# Tuning a minibinder against a bacterial four-helix bundle protein

The binder covers a long, mostly helical surface on its target, a bacterial four-helix bundle protein. This surface is largely nonpolar, with two tryptophans at one end and several arginines along one side.

Target sequence: MGETPKTALLHQIRRSSRSVCANLAEAWRKRRYEAAFVAKLNDCEAEAAETQTWIEFSVKCGYLNVEIGRELYGTYNQILSGLVNMINHSESWLMKH

Starting binder, 91 residues: MKKDDDDDDDEDELEEKLKRIEELFEKLLKKVEKKAKKKDDKHLDPFVRIIRSLLKVAVKIMLLSKDDEEDIEEIAEIIRSFLRSFKKSLK

Predicted structure:
Amino acid sequence: MGETPKTALLHQIRRSSRSVCANLAEAWRKRRYEAAFVAKLNDCEAEAAETQTWIEFSVKCGYLNVEIGRELYGTYNQILSGLVNMINHSESWLMKH
Amino acid sequence: MKKDDDDDDDEDELEEKLKRIEELFEKLLKKVEKKAKKKDDKHLDPFVRIIRSLLKVAVKIMLLSKDDEEDIEEIAEIIRSFLRSFKKSLK
Repeated sequence: MGETPKTALLHQIRRSSRSVCANLAEAWRKRRYEAAFVAKLNDCEAEAAETQTWIEFSVKCGYLNVEIGRELYGTYNQILSGLVNMINHSESWLMKH
Repeated sequence: MKKDDDDDDDEDELEEKLKRIEELFEKLLKKVEKKAKKKDDKHLDPFVRIIRSLLKVAVKIMLLSKDDEEDIEEIAEIIRSFLRSFKKSLK
């Protein structure tokens, strides 16, 4: 009723960005089992990329300043790079006695 | 008596709330880093970098969405819960 396309798109950015955090927290608690750990990291990666998509749409629609959009997008690139590194070295993150 | 300043007061109040959340986050992250260094676990540094980047974007996203205070409280609770869980896993 009072929701605008800009507000809806910003809500999507907030939702997907929260999912990255939640999935990372869950992955951290699943470090006993490599497959479970990697699966949750893949979920983090998907949500980070989704957030970048919403940022891109927001910039193209004129709802988000280009410079702010670049900064957010670039920071998510750094997050994605770190997630890929953890996945590629997943065995070293596993919990031991 | 103080109603003349309400045009920017909500934004300033929100920004101060976000600054306090960011400061709490940094304090908790520094404690986690200190524990990680004492365990001499060099693989933990990339994980801490991811968390710092997530904090940066969370704060910026909260500032962009200043007209939805309920979502800001939800994001703060998720971050707080995440740091609590992370701190537990270092024991």

The binder's helix 2 runs from the target's W28 and W93, past V20, C21 and I79, to I13 and R14. Its helix 3 lies alongside, meeting the target's R14, R18, A25, W28 and R29.

All structures here, and all verdicts on whether binding rises, falls or holds, are computed rather than measured. Each mutant is built from and compared with the best design so far, called the reference. Mutations are always in the binder.

## 1. Positions 47, 61 and 82

This mutant combines F to I at position 47, I to V at position 61 and F to L at position 82. Predicted binding is essentially unchanged.

I47 keeps the phenylalanine's contacts with the target's W28, M86 and W93 but loses L24. V61 adds target L10 to I13 and R14, while L82 adds target W28 to L24 and A25. All three side chains remain hydrophobic, which may let the interface absorb the change. The starting design remains the reference.

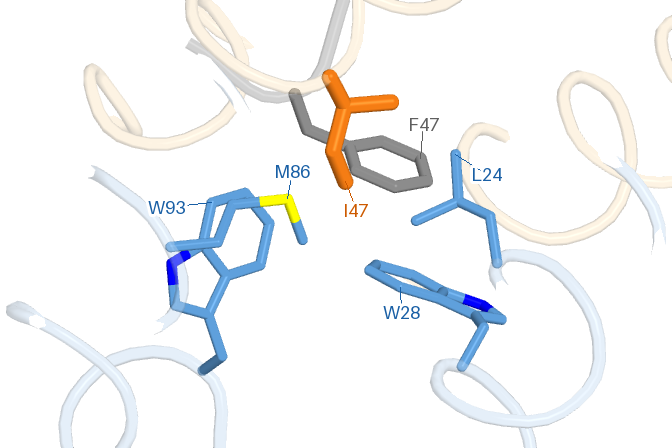
F to I at position 47, with the old side chain in gray, the new one in orange, and target L24, W28, M86 and W93 in blue. Throughout, dashed lines are the polar contacts of just the one model drawn; some don't hold up in repeat predictions, and the text doesn't count them.

## 2. Positions 54, 68 and 82

The mutations are L to F at position 54, D to I at position 68 and F to L at position 82. Their predicted effect is negative.

In the reference, L54 sits against the target's V20, C21 and I79, loop residue D68 forms a salt bridge with target R14, and F82 meets target L24 and A25. The mutant cannot be placed reliably, so its contacts are unknown. Crowding at 54 and the missing charge at 68 are both plausible causes. None of the mutations is kept.

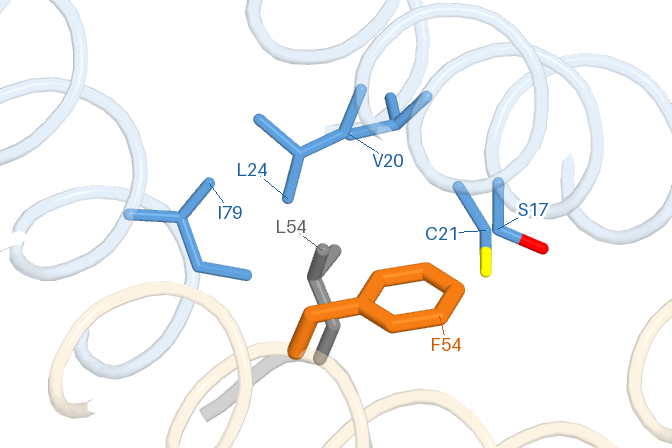
L to F at position 54, among target S17, V20, C21, L24 and I79.

## 3. Positions 47, 54 and 65

Here F to M at position 47 joins L to F at position 54 and S to Q at position 65. The mutant is inferior by the score and is set aside.

Its bound arrangement is uncertain. It removes the aromatic ring beside the target's tryptophans and lengthens a residue that hydrogen-bonds to target R14. Sharing F54 with the previous mutant casts suspicion on bulk there, though neither isolates it.

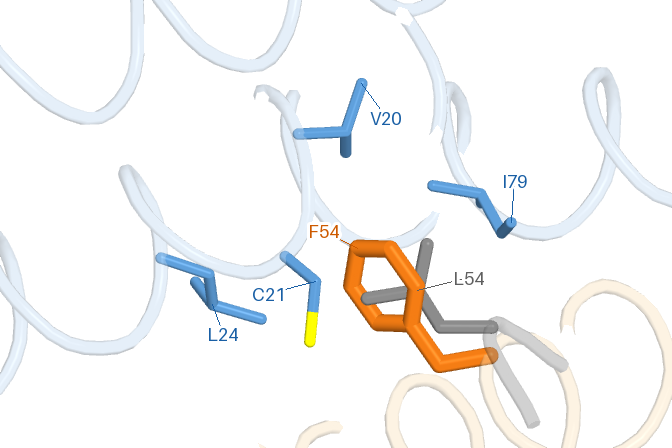
L to F at position 54, beside target V20, C21, L24 and I79.

## 4. Positions 47, 60 and 74

Together, F to K at position 47, K to H at position 60 and E to D at position 74 are expected to reduce affinity sharply.

No dependable model of the complex emerges. Lysine at 47 would bring a charge into a nonpolar patch, where shedding water is costly. The other mutations could weaken two salt bridges, from K60 to target E71 and from E74 to target R18. The reference stands.

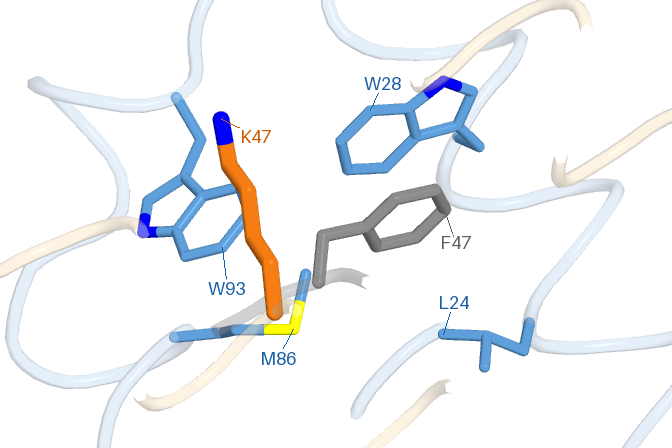
F to K at position 47, with target L24, W28, M86 and W93.

## 5. Positions 44, 50 and 86

With L to F at position 44, I to V at position 50 and F to A at position 86, predicted binding stays about the same.

Residue 44 shifts from the target's W28 to W93. V50 still meets target G82 but no longer reaches L83 or M86, and A86 maintains contact with target W28. Elsewhere, P46 gains target N85. Gains may offset losses, and the mutations are not carried forward.

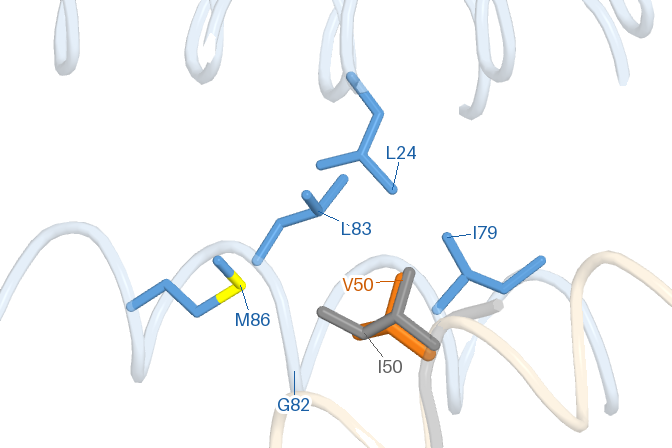
I to V at position 50, near target L24, I79, G82, L83 and M86.

## 6. Position 54

A single mutation, L to A at position 54, has a large positive predicted effect.

Leucine presses against the target's V20, C21 and I79 in the middle of the interface, whereas alanine only grazes them and L24. New contacts appear elsewhere: I50 reaches target L24, H43 hydrogen-bonds to the backbone of target S92, and D41 pairs with target R31. Some packing by binder residues 60 and 64 is lost.

A reasonable inference is that leucine is too bulky here, and that alanine, small and well suited to helices, lets helix 2 settle better. This also fits both mutants carrying F54. The A54 design becomes the reference.

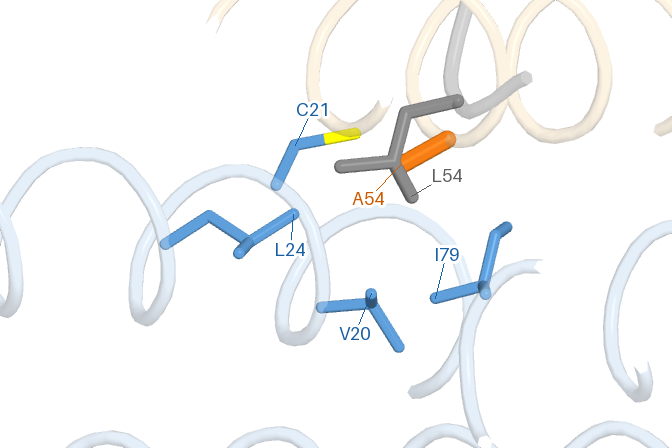
L to A at position 54, facing target V20, C21, L24 and I79.

## 7. Position 71

Changing D to E at position 71, in helix 3, reduces predicted binding.

In the current reference, D71 has no lasting contact with the target. The longer glutamate forms a salt bridge with target R14, and I61 gains target L72. These apparent gains do not explain the outcome, a reminder that an added salt bridge need not help. Aspartate stays.

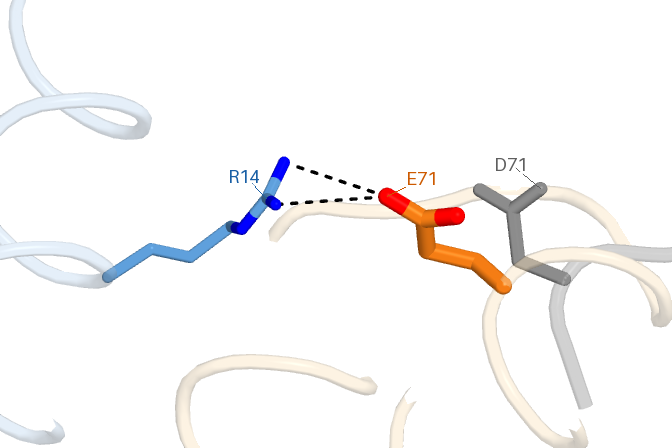
D to E at position 71, with target R14.

## 8. Position 62

The mutant with M to I at position 62, in helix 2, is inferior by the score.

Methionine lies against target R18, while isoleucine finds no stable partner, perhaps because the branched chain lacks the reach. F82 also loses target C21, F86 loses target A25, and the D41 salt bridge disappears. Methionine is retained.

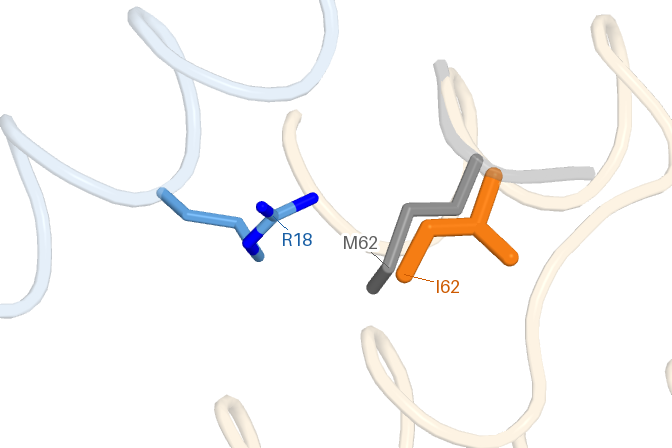
M to I at position 62, with target R18.

## 9. Positions 47, 54 and 57

This mutant carries F to L at position 47, A to S at position 54 and V to T at position 57. Predicted binding is greatly reduced.

L47 holds the target's two tryptophans but loses L24 and M86. S54, like alanine, only brushes its neighbors. T57 keeps target Y76 but loses L72 and T75. Thinner packing and two hydroxyl groups in largely nonpolar surroundings could both contribute, and their shares cannot be separated. All three mutations are dropped.

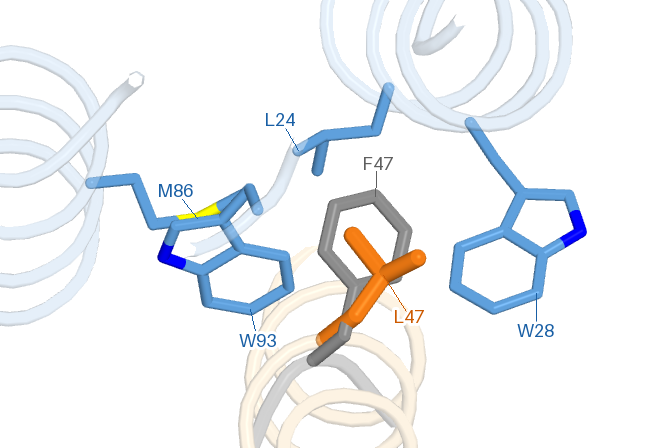
F to L at position 47, among target L24, W28, M86 and W93.

## 10. Positions 43, 64 and 67

The combination of H to N at position 43, L to V at position 64 and D to G at position 67 is expected to enhance affinity.

N43 preserves histidine's hydrogen bond to the backbone of target S92 and its contact with W93. At the other end of helix 2, V64 rests against the target's own L64, which the binder's leucine only skims. In the loop, G67 lightly touches target R14, where aspartate has no regular contact.

I61 also gains target L72 and Y76, and D71 bridges to target R14, although M62 loses target R18. A more flexible loop may help this end settle, but no single mutation can take the credit. This mutant is the new reference.

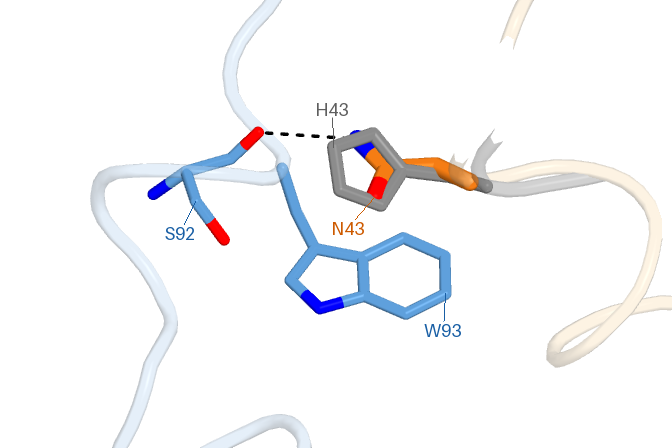
H to N at position 43, beside target S92 and W93.

## 11. Position 74

After E to Q at position 74, predicted binding is about unchanged.

Both side chains lie against target R18, and S89 loses a hydrogen bond to target W28. Glutamine has glutamate's size without its charge, so that charge seems dispensable in this reference. E74 remains.

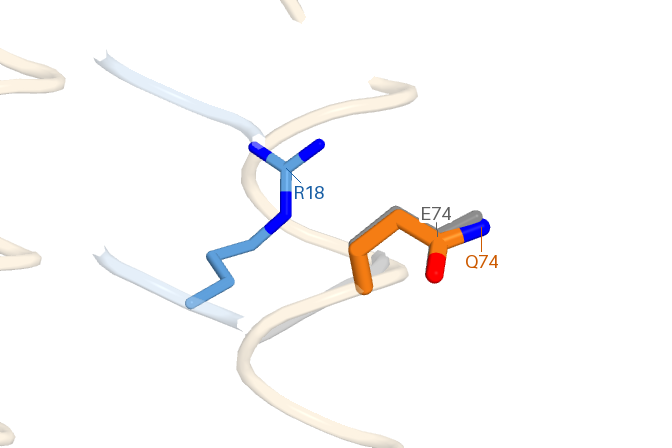
E to Q at position 74, next to target R18.

## 12. Position 47

On its own, F to V at position 47 has a negative predicted effect.

Valine keeps the target's W28, M86 and W93 but loses L24, and S85 loses its hydrogen bond to the backbone of target A25. Isoleucine also loses L24 in mutant 1 with no net penalty, so that contact is probably not the whole explanation. The still smaller valine may fill the patch too poorly. F47 stays.

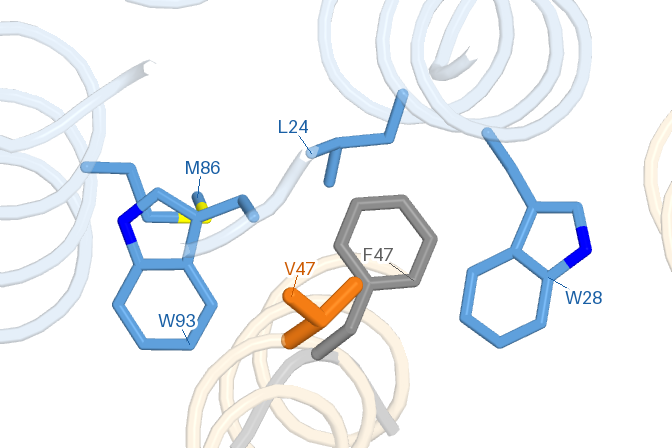
F to V at position 47, with target L24, W28, M86 and W93.

## 13. Positions 57, 61 and 66

The mutations are V to T at position 57, I to K at position 61 and K to T at position 66. The result is far inferior by the score and is discarded.

In the reference, V57 and I61 together cover the target's I13, R14, L72, T75 and Y76, while K66 merely grazes target R14. The mutant's placement is too uncertain to give contacts. Added polarity probably suits this patch badly, and K61 could also be repelled by target R14.

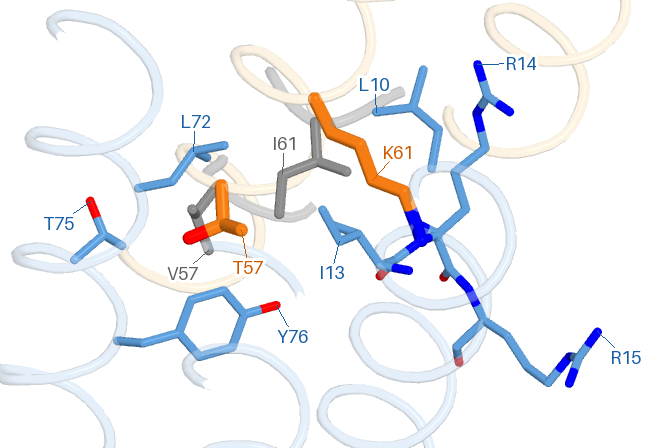
I to K at position 61 and V to T at position 57, with target residues including I13, R14, L72, T75 and Y76.

## 14. Positions 46, 60 and 75

Here P to F at position 46 accompanies K to L at position 60 and I to V at position 75. Predicted binding is improved.

Proline touches only target W93, whereas phenylalanine spreads across G82, N85, M86 and W93. Glycine's lack of a side chain plausibly leaves room for the ring, and removing proline may also steady helix 2. L60 gives up the salt bridge to target E71 but keeps L72, and V75 preserves contact with target R18.

F46 is the most visible change, though its contribution is not isolated. All three mutations enter the reference.

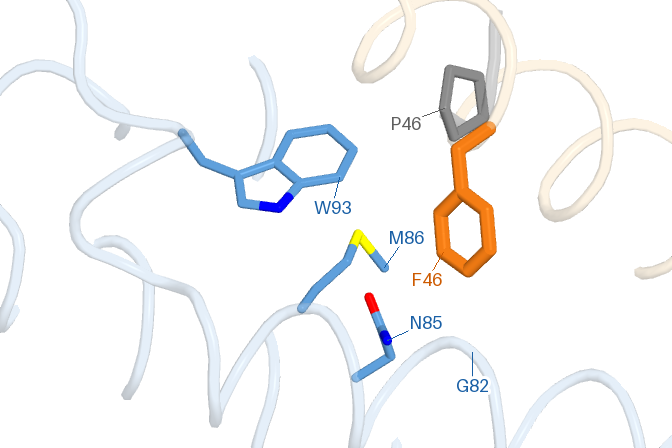
P to F at position 46, facing target G82, N85, M86 and W93.

## 15. Position 7

The predicted effect of D to A at position 7 is roughly neutral.

This position is in helix 1, and neither side chain makes a persistent contact with the target, which likely explains the indifference. The reference keeps D7.

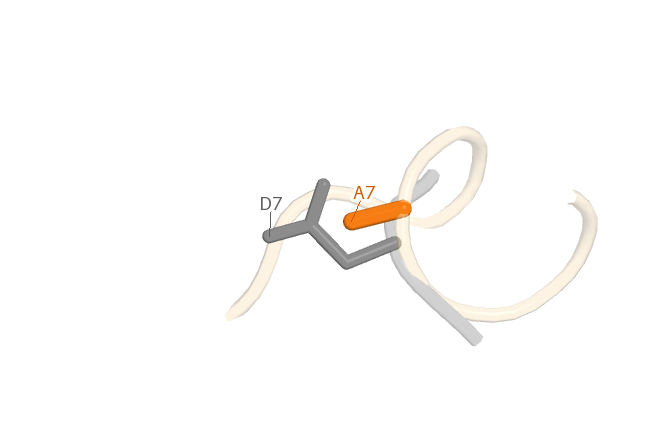
D to A at position 7, with no target residue close enough to draw.

## 16. Positions 47, 51 and 62

This mutant has F to I at position 47, I to A at position 51 and M to I at position 62. It is about level with the reference by the score and is not adopted.

I47 retains all of phenylalanine's partners, while A51 nearly loses hold of target L24. Both methionine and isoleucine at 62 now meet target R14. Unlike in mutant 8, this position has no R18 contact to lose, which may explain the tolerance, although the companion mutations could matter too.

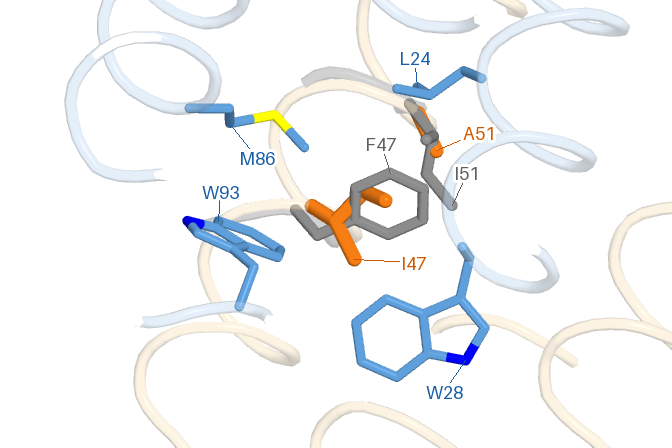
F to I at position 47 and I to A at position 51, near target L24, W28, M86 and W93.

## What this target wants from a binder

The best design overall is mutant 14, whose predicted binding is greatly improved over the start. It carries N43, F46, A54, L60, V64, G67 and V75.

Final sequence: MKKDDDDDDDEDELEEKLKRIEELFEKLLKKVEKKAKKKDDKNLDFFVRIIRSALKVAVLIMLVSKGDEEDIEEVAEIIRSFLRSFKKSLK

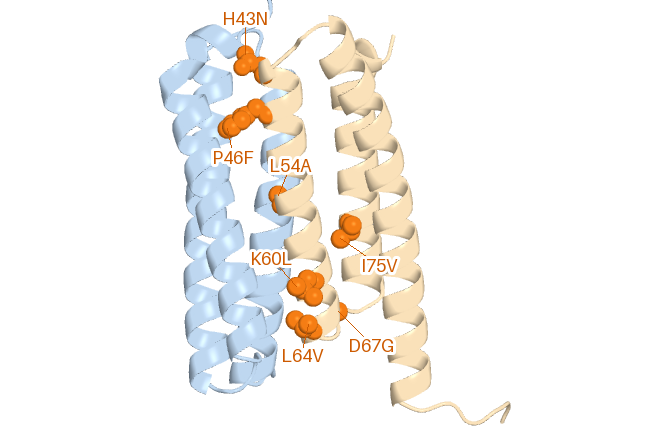
The final complex, with the target in pale blue, the binder in pale orange, and side chains that differ from the start as orange spheres.

The predictions favor a hydrophobic face on helix 2, sized to follow the target's surface. The clearest preference is for alanine at 54, opposite target V20, C21 and I79. Near the target's tryptophans they favor larger side chains: phenylalanine at 47, with isoleucine tolerated in combinations, and probably phenylalanine at 46. Nonpolar V57 and I61 carry the other end. Support for N43, F46, L60, V64, G67 and V75 comes only from grouped mutations.

In the modelled complex, the target's arginines take polar partners: S65 and acidic D71 at R14, D71 again at R18, and S81 and S85 at R29. Helix 3 also supplies hydrophobic packing through I78, F82 and F86.

The predictions disfavor bulk at 54, valine at 47 and glutamate at 71, as well as isoleucine at 62 when methionine there reaches target R18. They also argue against polar or charged side chains along positions 47, 54, 57 and 61, since every sharply reduced mutant introduces at least one.